# Mutating a nanobody against a bacterial resolvase

An arginine on one of the target's helices was the most distinctive residue of this site, since it met several nanobody side chains at once. Around it lay acidic residues, a leucine and a β-strand with backbone groups available for pairing. The target was a bacterial resolvase protein, possibly a single domain of it. All structures and binding effects described here were computed, and only experiments could confirm them.

Target sequence: MANIGYARVSSREQHLDMQLTALRDKGCQTIFQEKVSGIRQRPELEKCLSFLREGDTLVVYKFDRLGRSLKNLLEIFDSLHNRGITVQDTFSICCCQLSLCR

Starting nanobody (VHH): DVQLVESGGGLVQPGGSLRLSCAASGDIGSDYDMGWYRQAPGKQRELVATIFSSGRPEYADSVKGRFTISRDNAKNTVYLQMNSLRPEDTAVYYCNALVRRTPSIYRNYWGQGTLVTVSS

Modelled complex:
């Protein structure tokens, strides 16, 4: 069981640094990153998804880093769920720790 | 693979000082960030300080002005000088390295931790 991170940006280095810091803080053992738009080919995402194993957790900064549309995101969620893989963003954990989940 | 070994923890009075060391062994390469996290009982692990591969340090607000991070690249060792220690600094301190293995893949390594207790 491991936390595996995925980070994606289209343009700004400081946005990638924020994502990497958050994924590092969440204890992601391996972090895949790429600099592509969400509507283009995402070869590092494909490598990341292939790297995941049952019992792993995929962590992203926000879910919009993972899916290019709501439909695409739901397809990814369904595929990972069927493989026994948990998906989280960094806000889901913060929400539960912040009083919003109380 | 990479192994991180912390040292320098212990018991110290409020206002005192400690210096933590973390030595990295194994295949760490040259493109890595190192840093210190801490976890107090019943709390989440939090970043204390990081020093990037560029040499630029960053600190949590709670420790700015009191803690100083530095690195010795020849020894692959990072240091955390902790001054003006307070009881709320009591925690297990973990060394961490974020190592860039390829242009697209980072590996994140953790030490086993060293206990720092600040108590009168």
């Amino acid at each position: 069981m491991a936390n595996i991170g995925y980070a994606r940006v289209s343009s700004r280095e400081q946005h990638l640094d924020m994502q990497l810091t958050a994924l590092r803080d969440k204890g992601c053992q391996t972090i895949f990153q790429e600099k592509v738009s969400g509507i283009r080919q995402r070869p590092e995402l494909e490598k990341c998804l292939s790297f995941l194993r049952e019992g792993d957790t995929l962590v992203v900064y926000k879910f919009d880093r993972l899916g290019r549309s709501l439909k695409n995101l739901l397809e990814i969620f369904d595929s990972l769920h069927n493989r026994g893989i948990t998906v989280q963003d960094t806000f889901s954990i913060c929400c539960c720790q912040l009083s919003l989940c109380r | 693979d990479v192994q991180l070994v912390e040292s320098g923890g212990g018991l110290v009075q409020p206002g005192g000082s400690l210096r933590l060391s973390c030595a990295a062994s194994g295949d760490i390469g040259s493109d890595y960030d190192m840093g210190w996290y801490r976890q107090a009982p019943g709390k989440q692990r939090e970043l204390v300080a990081t020093i990037f591969s560029s040499g630029r340090p960053e600190y949590a607000d709670s420790v700015k002005g009191r803690f100083t991070i530095s690195r010795d690249n020849a020894k692959n060792t990072v240091y955390l000088q902790m001054n003006s220690l307070r009881p709320e600094d009591t925690a297990v301190y973990y060394c961490n390295a974020l190592v860039r293995r390829t242009p697209s893949i980072y590996r994140n390594y953790w030490g086993q931790g060293t206990l720092v207790t600040v108590s009168s």

Residues were numbered sequentially along each chain, without an antibody numbering scheme. In the starting model, the nanobody's third binding loop, CDR3, ran along target Gln29 to Gln33, joined to it by backbone hydrogen bonds. Binder Thr50, Asn96, Leu98 and Asn108 surrounded the arginine, Arg24, while framework Tyr37 hydrogen-bonded to target Asp25. Every mutant was made from the best nanobody so far, called the baseline, and compared with it.

1. With p.Ile105Leu and p.Asn108His, both in CDR3, predicted affinity fell sharply. Ile105 had rested against target Phe32, and Asn108 had hydrogen-bonded to the backbone of target Arg24, Cys28 and Gln29. The mutant could not be placed reliably on the target. A histidine ring may have fitted poorly where a small amide had sat, but the pair did not isolate that effect.

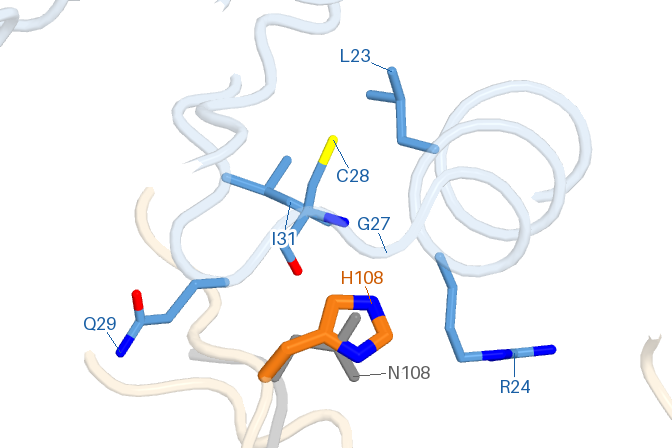
The p.Asn108His mutation near target Arg24, Cys28 and Gln29, with the old side chain gray, the new one orange and target residues blue. Only one of the repeated predictions is pictured each time, with dashes for its possible hydrogen bonds; the description keeps to bonds found in a majority of the models.

2. Combining p.Met34Ile in CDR1 with p.Tyr106Pro in CDR3 made binding much less likely, by the model. Met34 had only grazed target Arg24, whereas Tyr106 had lain against target Leu20 and Gln33 and paired with the backbone of Ile31. No dependable complex emerged. Proline lacks both an aromatic ring and a backbone NH, which made it the likelier cause.

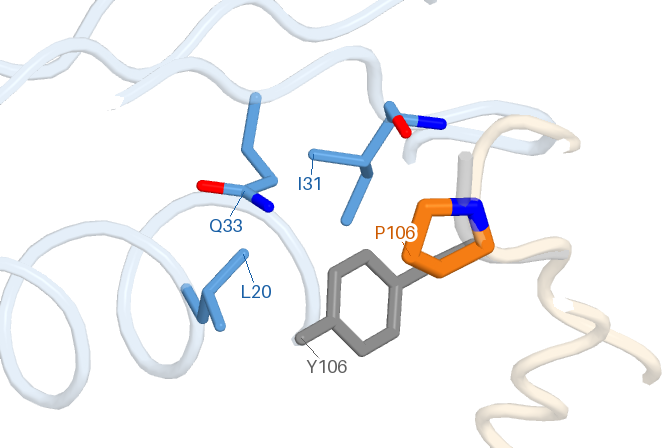
The p.Tyr106Pro mutation, overlaid on the earlier complex beside target Leu20, Ile31 and Gln33.

3. The mutant carrying p.Asp33His in CDR1 and p.Tyr106Trp ranked better, and both mutations entered the baseline. Trp106 kept the tyrosine's contacts and added a hydrogen bond to target Gln33, as an indole's broad face and NH group allow. His33 lightly brushed target Asp17, Leu20 and Arg24, where Asp33 had brushed only Arg24. In CDR2, Phe52 gained packing and Arg56 a salt bridge with target Asp17, while Asn96 in CDR3 settled against target Arg24. Removing a negative charge near Asp17 may have helped, although neither mutation could be credited alone.

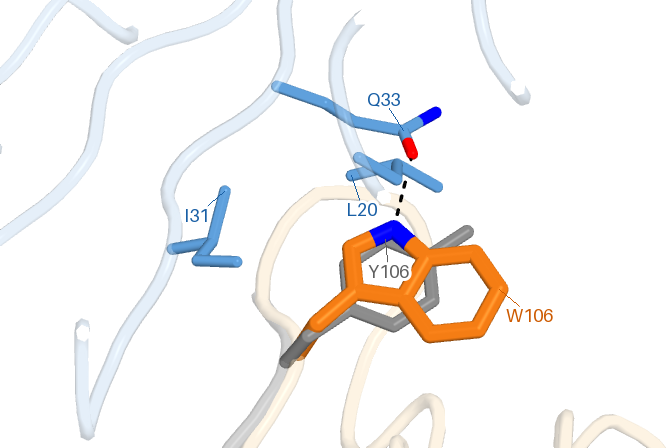
The p.Tyr106Trp mutation with target Leu20, Ile31 and Gln33.

4. For p.Asn96Asp with p.Trp106Val, the predicted effect was strongly negative. Asn96 had hydrogen-bonded to target Arg24, and Trp106 had spanned target Leu20 and Gln33. The mutant had no trustworthy bound arrangement. Aspartate might be expected to suit an arginine, but any such benefit went unseen alongside a valine that was probably too short to replace the indole.

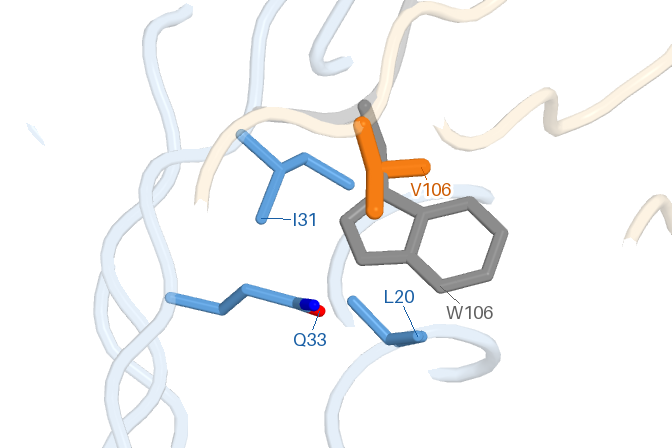
Target Leu20, Ile31 and Gln33 around p.Trp106Val.

5. Pairing p.Gly35Leu in CDR1 with p.Ile105Met gave a mutant that ranked far worse. Gly35 had sat at the fringe of target Arg24 and Ile105 against target Phe32, and the model could no longer position the nanobody with confidence. Leucine may have crowded a space that glycine left open, though the methionine could also have contributed.

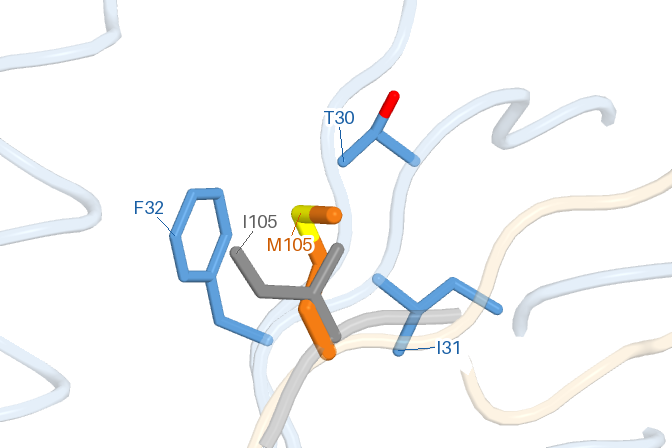
The p.Ile105Met mutation beside target Thr30, Ile31 and Phe32.

6. On its own, p.Ile105Leu lowered predicted affinity. Leucine still met target Phe32 and also reached Thr30, but the binder's neighboring Trp106 lost its packing against target Gln33. Isoleucine branches close to the backbone and suits extended strands, so its shape may have supported this stretch better. Touching an extra residue did not ensure an improvement.

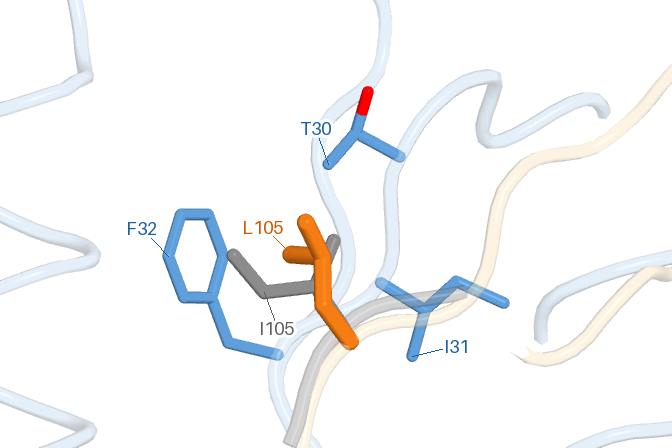
The p.Ile105Leu mutation beside target Thr30, Ile31 and Phe32.

7. The CDR2 mutation p.Pro57Ile left the ranking about the same and was not kept. Neither proline nor isoleucine made a lasting contact with the target, so the added hydrophobic surface apparently had no partner there.

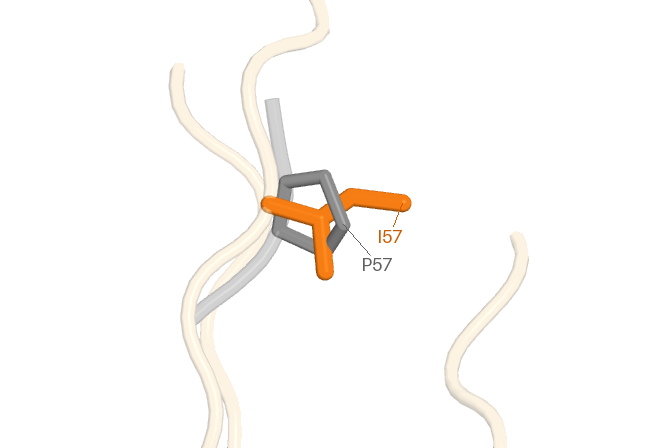
The p.Pro57Ile mutation, with no target residue near enough to draw.

8. After p.Ser104Arg and p.Asn108Lys in CDR3, the model judged binding far less likely. Ser104 had paired with the backbone of target Gln33 and hydrogen-bonded to Glu44, while Asn108 had held the backbone of target Cys28 and Gln29. No reliable complex was found. Although a positive charge near Glu44 looked complementary, long charged side chains may have been unable to reproduce these short-range bonds.

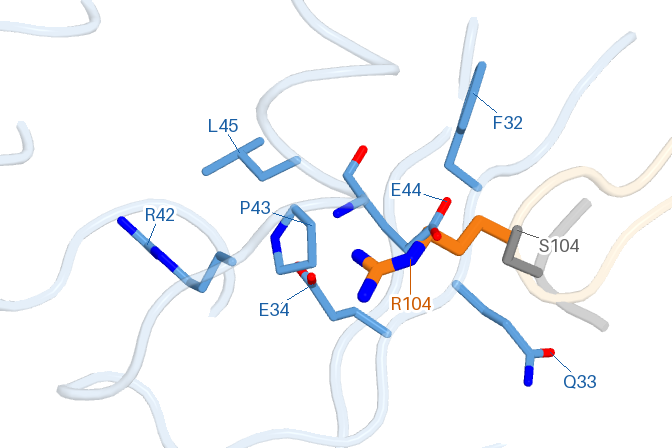
The p.Ser104Arg mutation, overlaid on the earlier complex near target Gln33, Arg42 and Glu44.

9. Together, p.Arg100Ala and p.Pro103Phe in CDR3 caused a large fall in predicted affinity. Alanine removed a positive charge that had been close to target Lys35, and Phe103 retained the proline's backbone hydrogen bond to target Gln33. Neither change looked harmful locally, but binder Leu98 lost its packing against target Arg24, suggesting a disturbance farther along the loop.

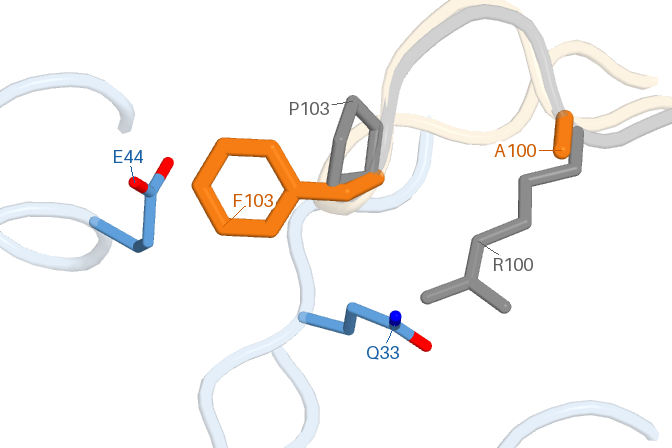
The p.Pro103Phe and p.Arg100Ala mutations, with target Gln33 and Glu44.

10. The predicted effect of p.Asn108Gln was positive, and this mutant became the baseline. Glutamine preserved the hydrogen bonds to the backbone of target Cys28 and Gln29 and added packing against Arg24. Its extra methylene plausibly offered more reach with the same amide chemistry. Elsewhere, binder Asn96 traded packing for a backbone hydrogen bond to target Arg24, while target Gln33 lost its bond from binder Pro103 and its packing with Trp106.

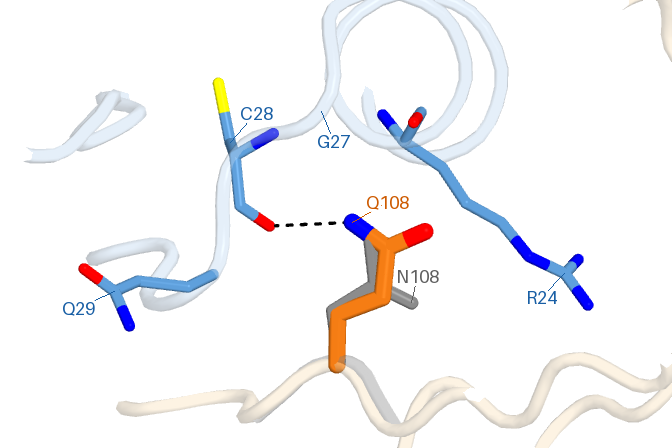
The p.Asn108Gln mutation among target Arg24, Gly27, Cys28 and Gln29.

11. The single mutant p.Trp106Met ranked far worse. Tryptophan had covered target Leu20, paired with the Ile31 backbone and hydrogen-bonded to Gln33, whereas methionine left the nanobody's placement uncertain. Hydrophobicity alone seemed insufficient here, perhaps because methionine offers neither a flat surface nor a side-chain hydrogen-bond donor.

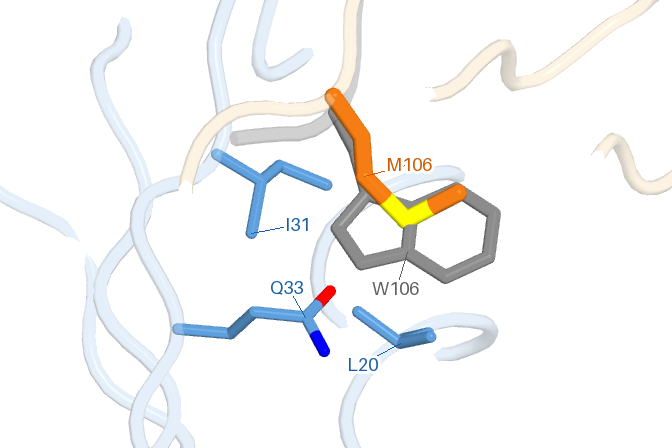
Target Leu20, Ile31 and Gln33 around p.Trp106Met.

12. With p.Arg56Trp in CDR2 and p.Ser104Val in CDR3, predicted affinity dropped steeply. Trp56 gave up the salt bridge to target Asp17 and found no stable contact in its place. Val104 kept the backbone pairing with target Gln33 and still lay against Glu44, but lacked serine's hydroxyl to bond with it. Either polar loss may have outweighed the contacts that binder Pro103 and Trp106 regained with target Gln33.

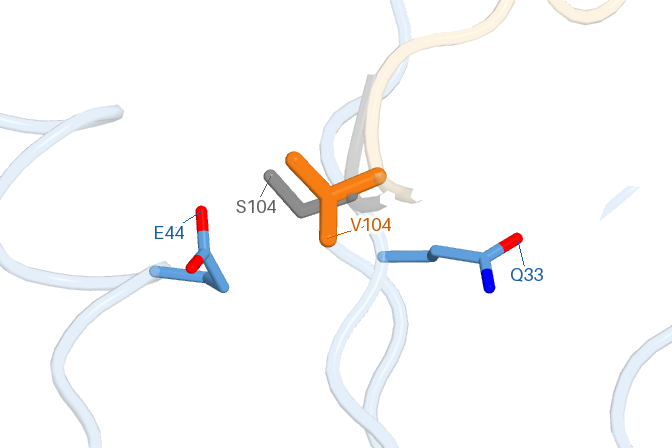
The p.Ser104Val mutation beside target Gln33 and Glu44.

13. The nanobody bearing p.His33Tyr and p.Leu98Phe was much less likely to bind, by the model. Tyr33 only skimmed target Arg24, losing the histidine's light contacts with Asp17 and Leu20. In CDR3, Phe98 kept target Arg24 and Ile31 but lost Leu20. Binder Phe52 and Arg56 also let go of target Asp17, and binder Asn96 lost its backbone bond to target Arg24. One or both larger rings may have pushed the nanobody away from the helix.

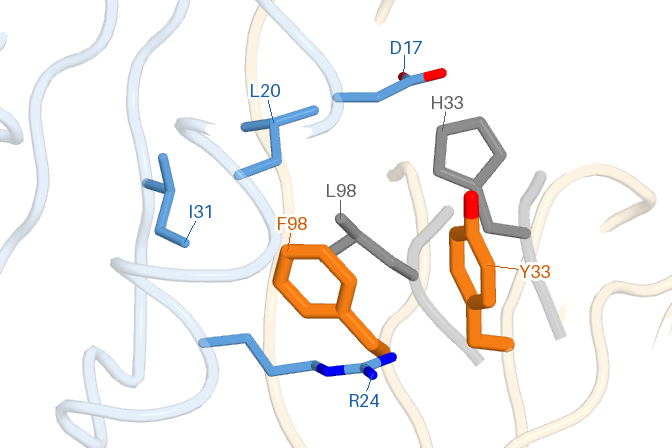
The p.Leu98Phe and p.His33Tyr mutations, with target Asp17, Leu20, Arg24 and Ile31.

14. The predicted effect of p.Ser54Asp in CDR2 was roughly neutral, and the baseline kept its serine. Neither residue engaged the target consistently, so the new charge probably lay too far from the interface to matter.

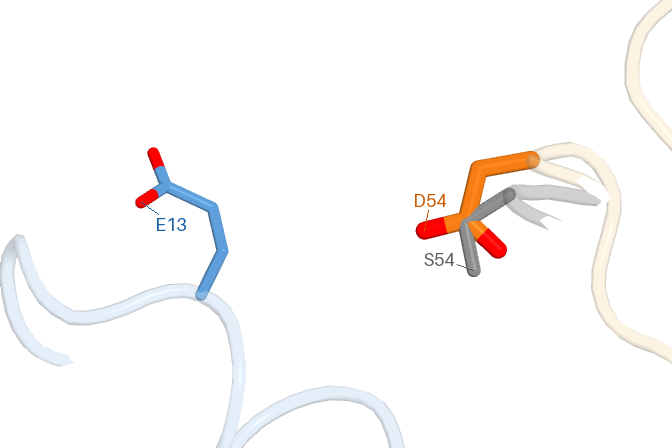
The p.Ser54Asp mutation with target Glu13.

15. Introducing p.Gln108Tyr made predicted affinity fall sharply. Glutamine had fitted against target Arg24 and Gln29 while bonding to the Cys28 backbone, and with tyrosine no convincing complex formed. A rigid ring probably could not follow the amide into this space, in keeping with the earlier histidine-containing mutant.

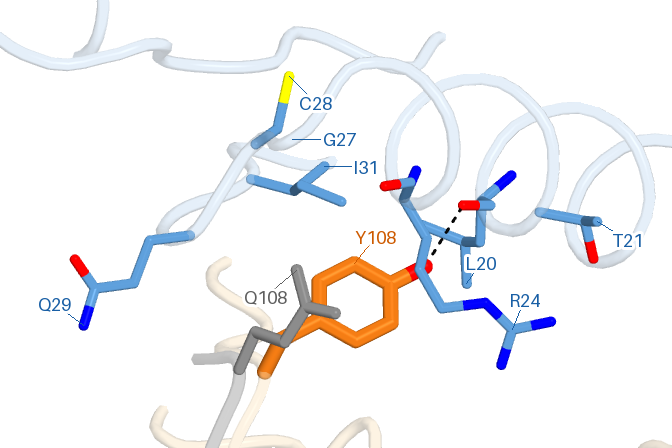
Target Arg24, Cys28, Gln29 and Ile31 around p.Gln108Tyr.

16. The p.Trp106Arg mutant ranked worse. Arginine retained the contacts with target Leu20, Ile31 and Gln33 and even added packing on Gln33, so the contacts alone did not explain the decline. Its flat, hydrogen-bonding guanidinium group may have imitated the indole in part, which would fit a milder loss than methionine's.

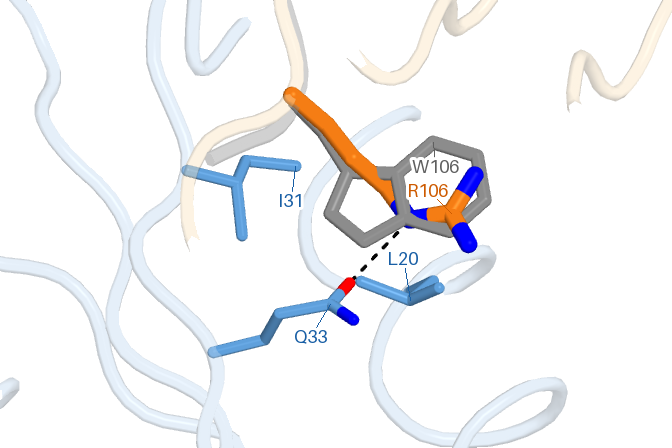
The p.Trp106Arg mutation with target Leu20, Ile31 and Gln33.

17. After p.Thr50Gln in CDR2, predicted affinity was essentially unchanged, and the mutation was not carried forward. Glutamine preserved threonine's hydrogen bond to target Arg24 and added one to Thr21. The cost of ordering a longer, more flexible side chain may have offset that gain.

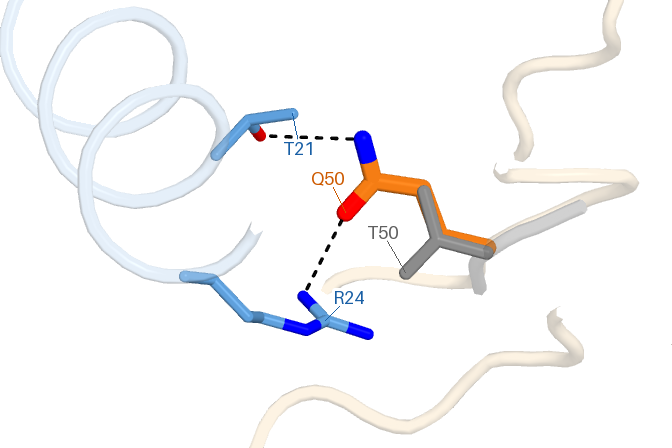
The p.Thr50Gln mutation beside target Thr21 and Arg24.

18. For p.Met34Phe with p.Ile105Thr, the predicted effect was negative. The backbone of Phe34 hydrogen-bonded to target Arg24, which methionine had only grazed, and Thr105 still met target Phe32. However, binder Asn96 lost its backbone bond to target Arg24, and binder Arg107 its packing on target Thr30. Threonine is branched like isoleucine but smaller and more polar, so it may have suited Phe32 less well, although its effect was not isolated.

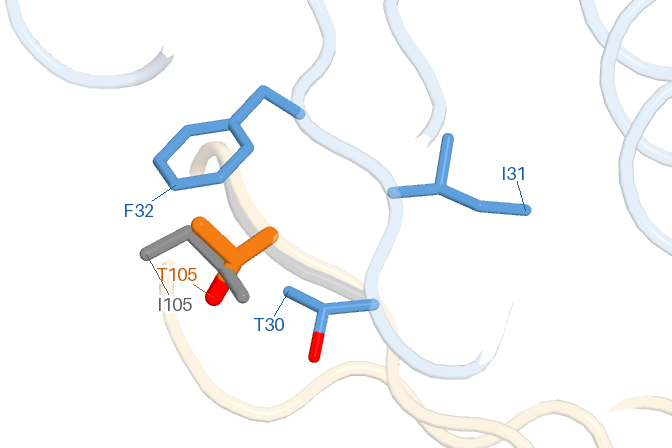
The p.Ile105Thr mutation beside target Thr30, Ile31 and Phe32.

19. The combination of p.Phe52Tyr and p.Leu98Thr ranked far worse. Phe52 had rested on target Asp17, and Leu98 had bridged helix and strand by touching target Leu20, Arg24 and Ile31. The model found no reliable placement for the mutant. A small polar threonine may have left that junction underfilled, though the tyrosine's added hydroxyl could not be excluded as a cause.

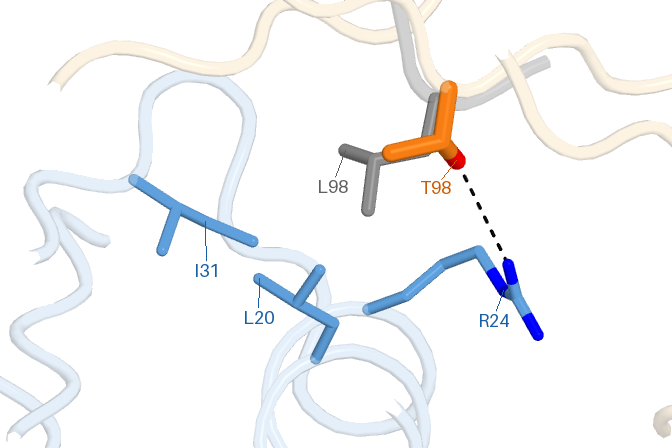
Target Leu20, Arg24 and Ile31 around p.Leu98Thr.

The best nanobody overall was mutant 10, which carried p.Asp33His, p.Tyr106Trp and p.Asn108Gln. It ranked far better than the starting design, and its interface was predicted with confidence.

Final nanobody: DVQLVESGGGLVQPGGSLRLSCAASGDIGSDYHMGWYRQAPGKQRELVATIFSSGRPEYADSVKGRFTISRDNAKNTVYLQMNSLRPEDTAVYYCNALVRRTPSIWRQYWGQGTLVTVSS

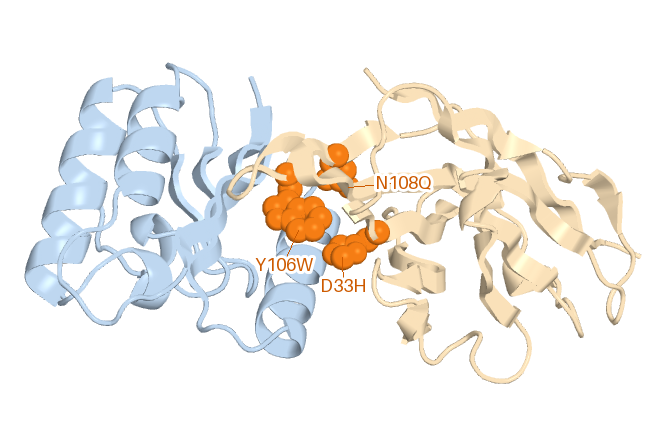
The whole final complex, with the target pale blue, the nanobody pale orange and the side chains that differ from the start as orange spheres.

For this target, the predictions favored a CDR3 that paired its backbone with target Gln29, Ile31 and Gln33 through binder positions 108, 106 and 104. Position 106 did best with a large, flat hydrogen-bond donor, tryptophan, lying on target Leu20. Position 108 preferred glutamine's amide, long enough to rest against target Arg24, and position 105 preferred isoleucine against target Phe32. The best model also kept a small hydroxyl at 104 for target Glu44, a leucine at 98 between helix and strand, and Phe52 and Arg56 at target Asp17, although these positions were changed only in double mutants. Polar binder residues at 50 and 96 held target Arg24, and binder Tyr37 held target Asp25.

The predictions disfavored rings at 108, and methionine or, less severely, arginine at 106. Double mutants further cautioned against proline or valine at 106, bulk at 35, resizing Leu98 and removing the polar partners of target Asp17 and Glu44. Mutations at binder positions 54 and 57, outside the contact surface, offered no predicted gain.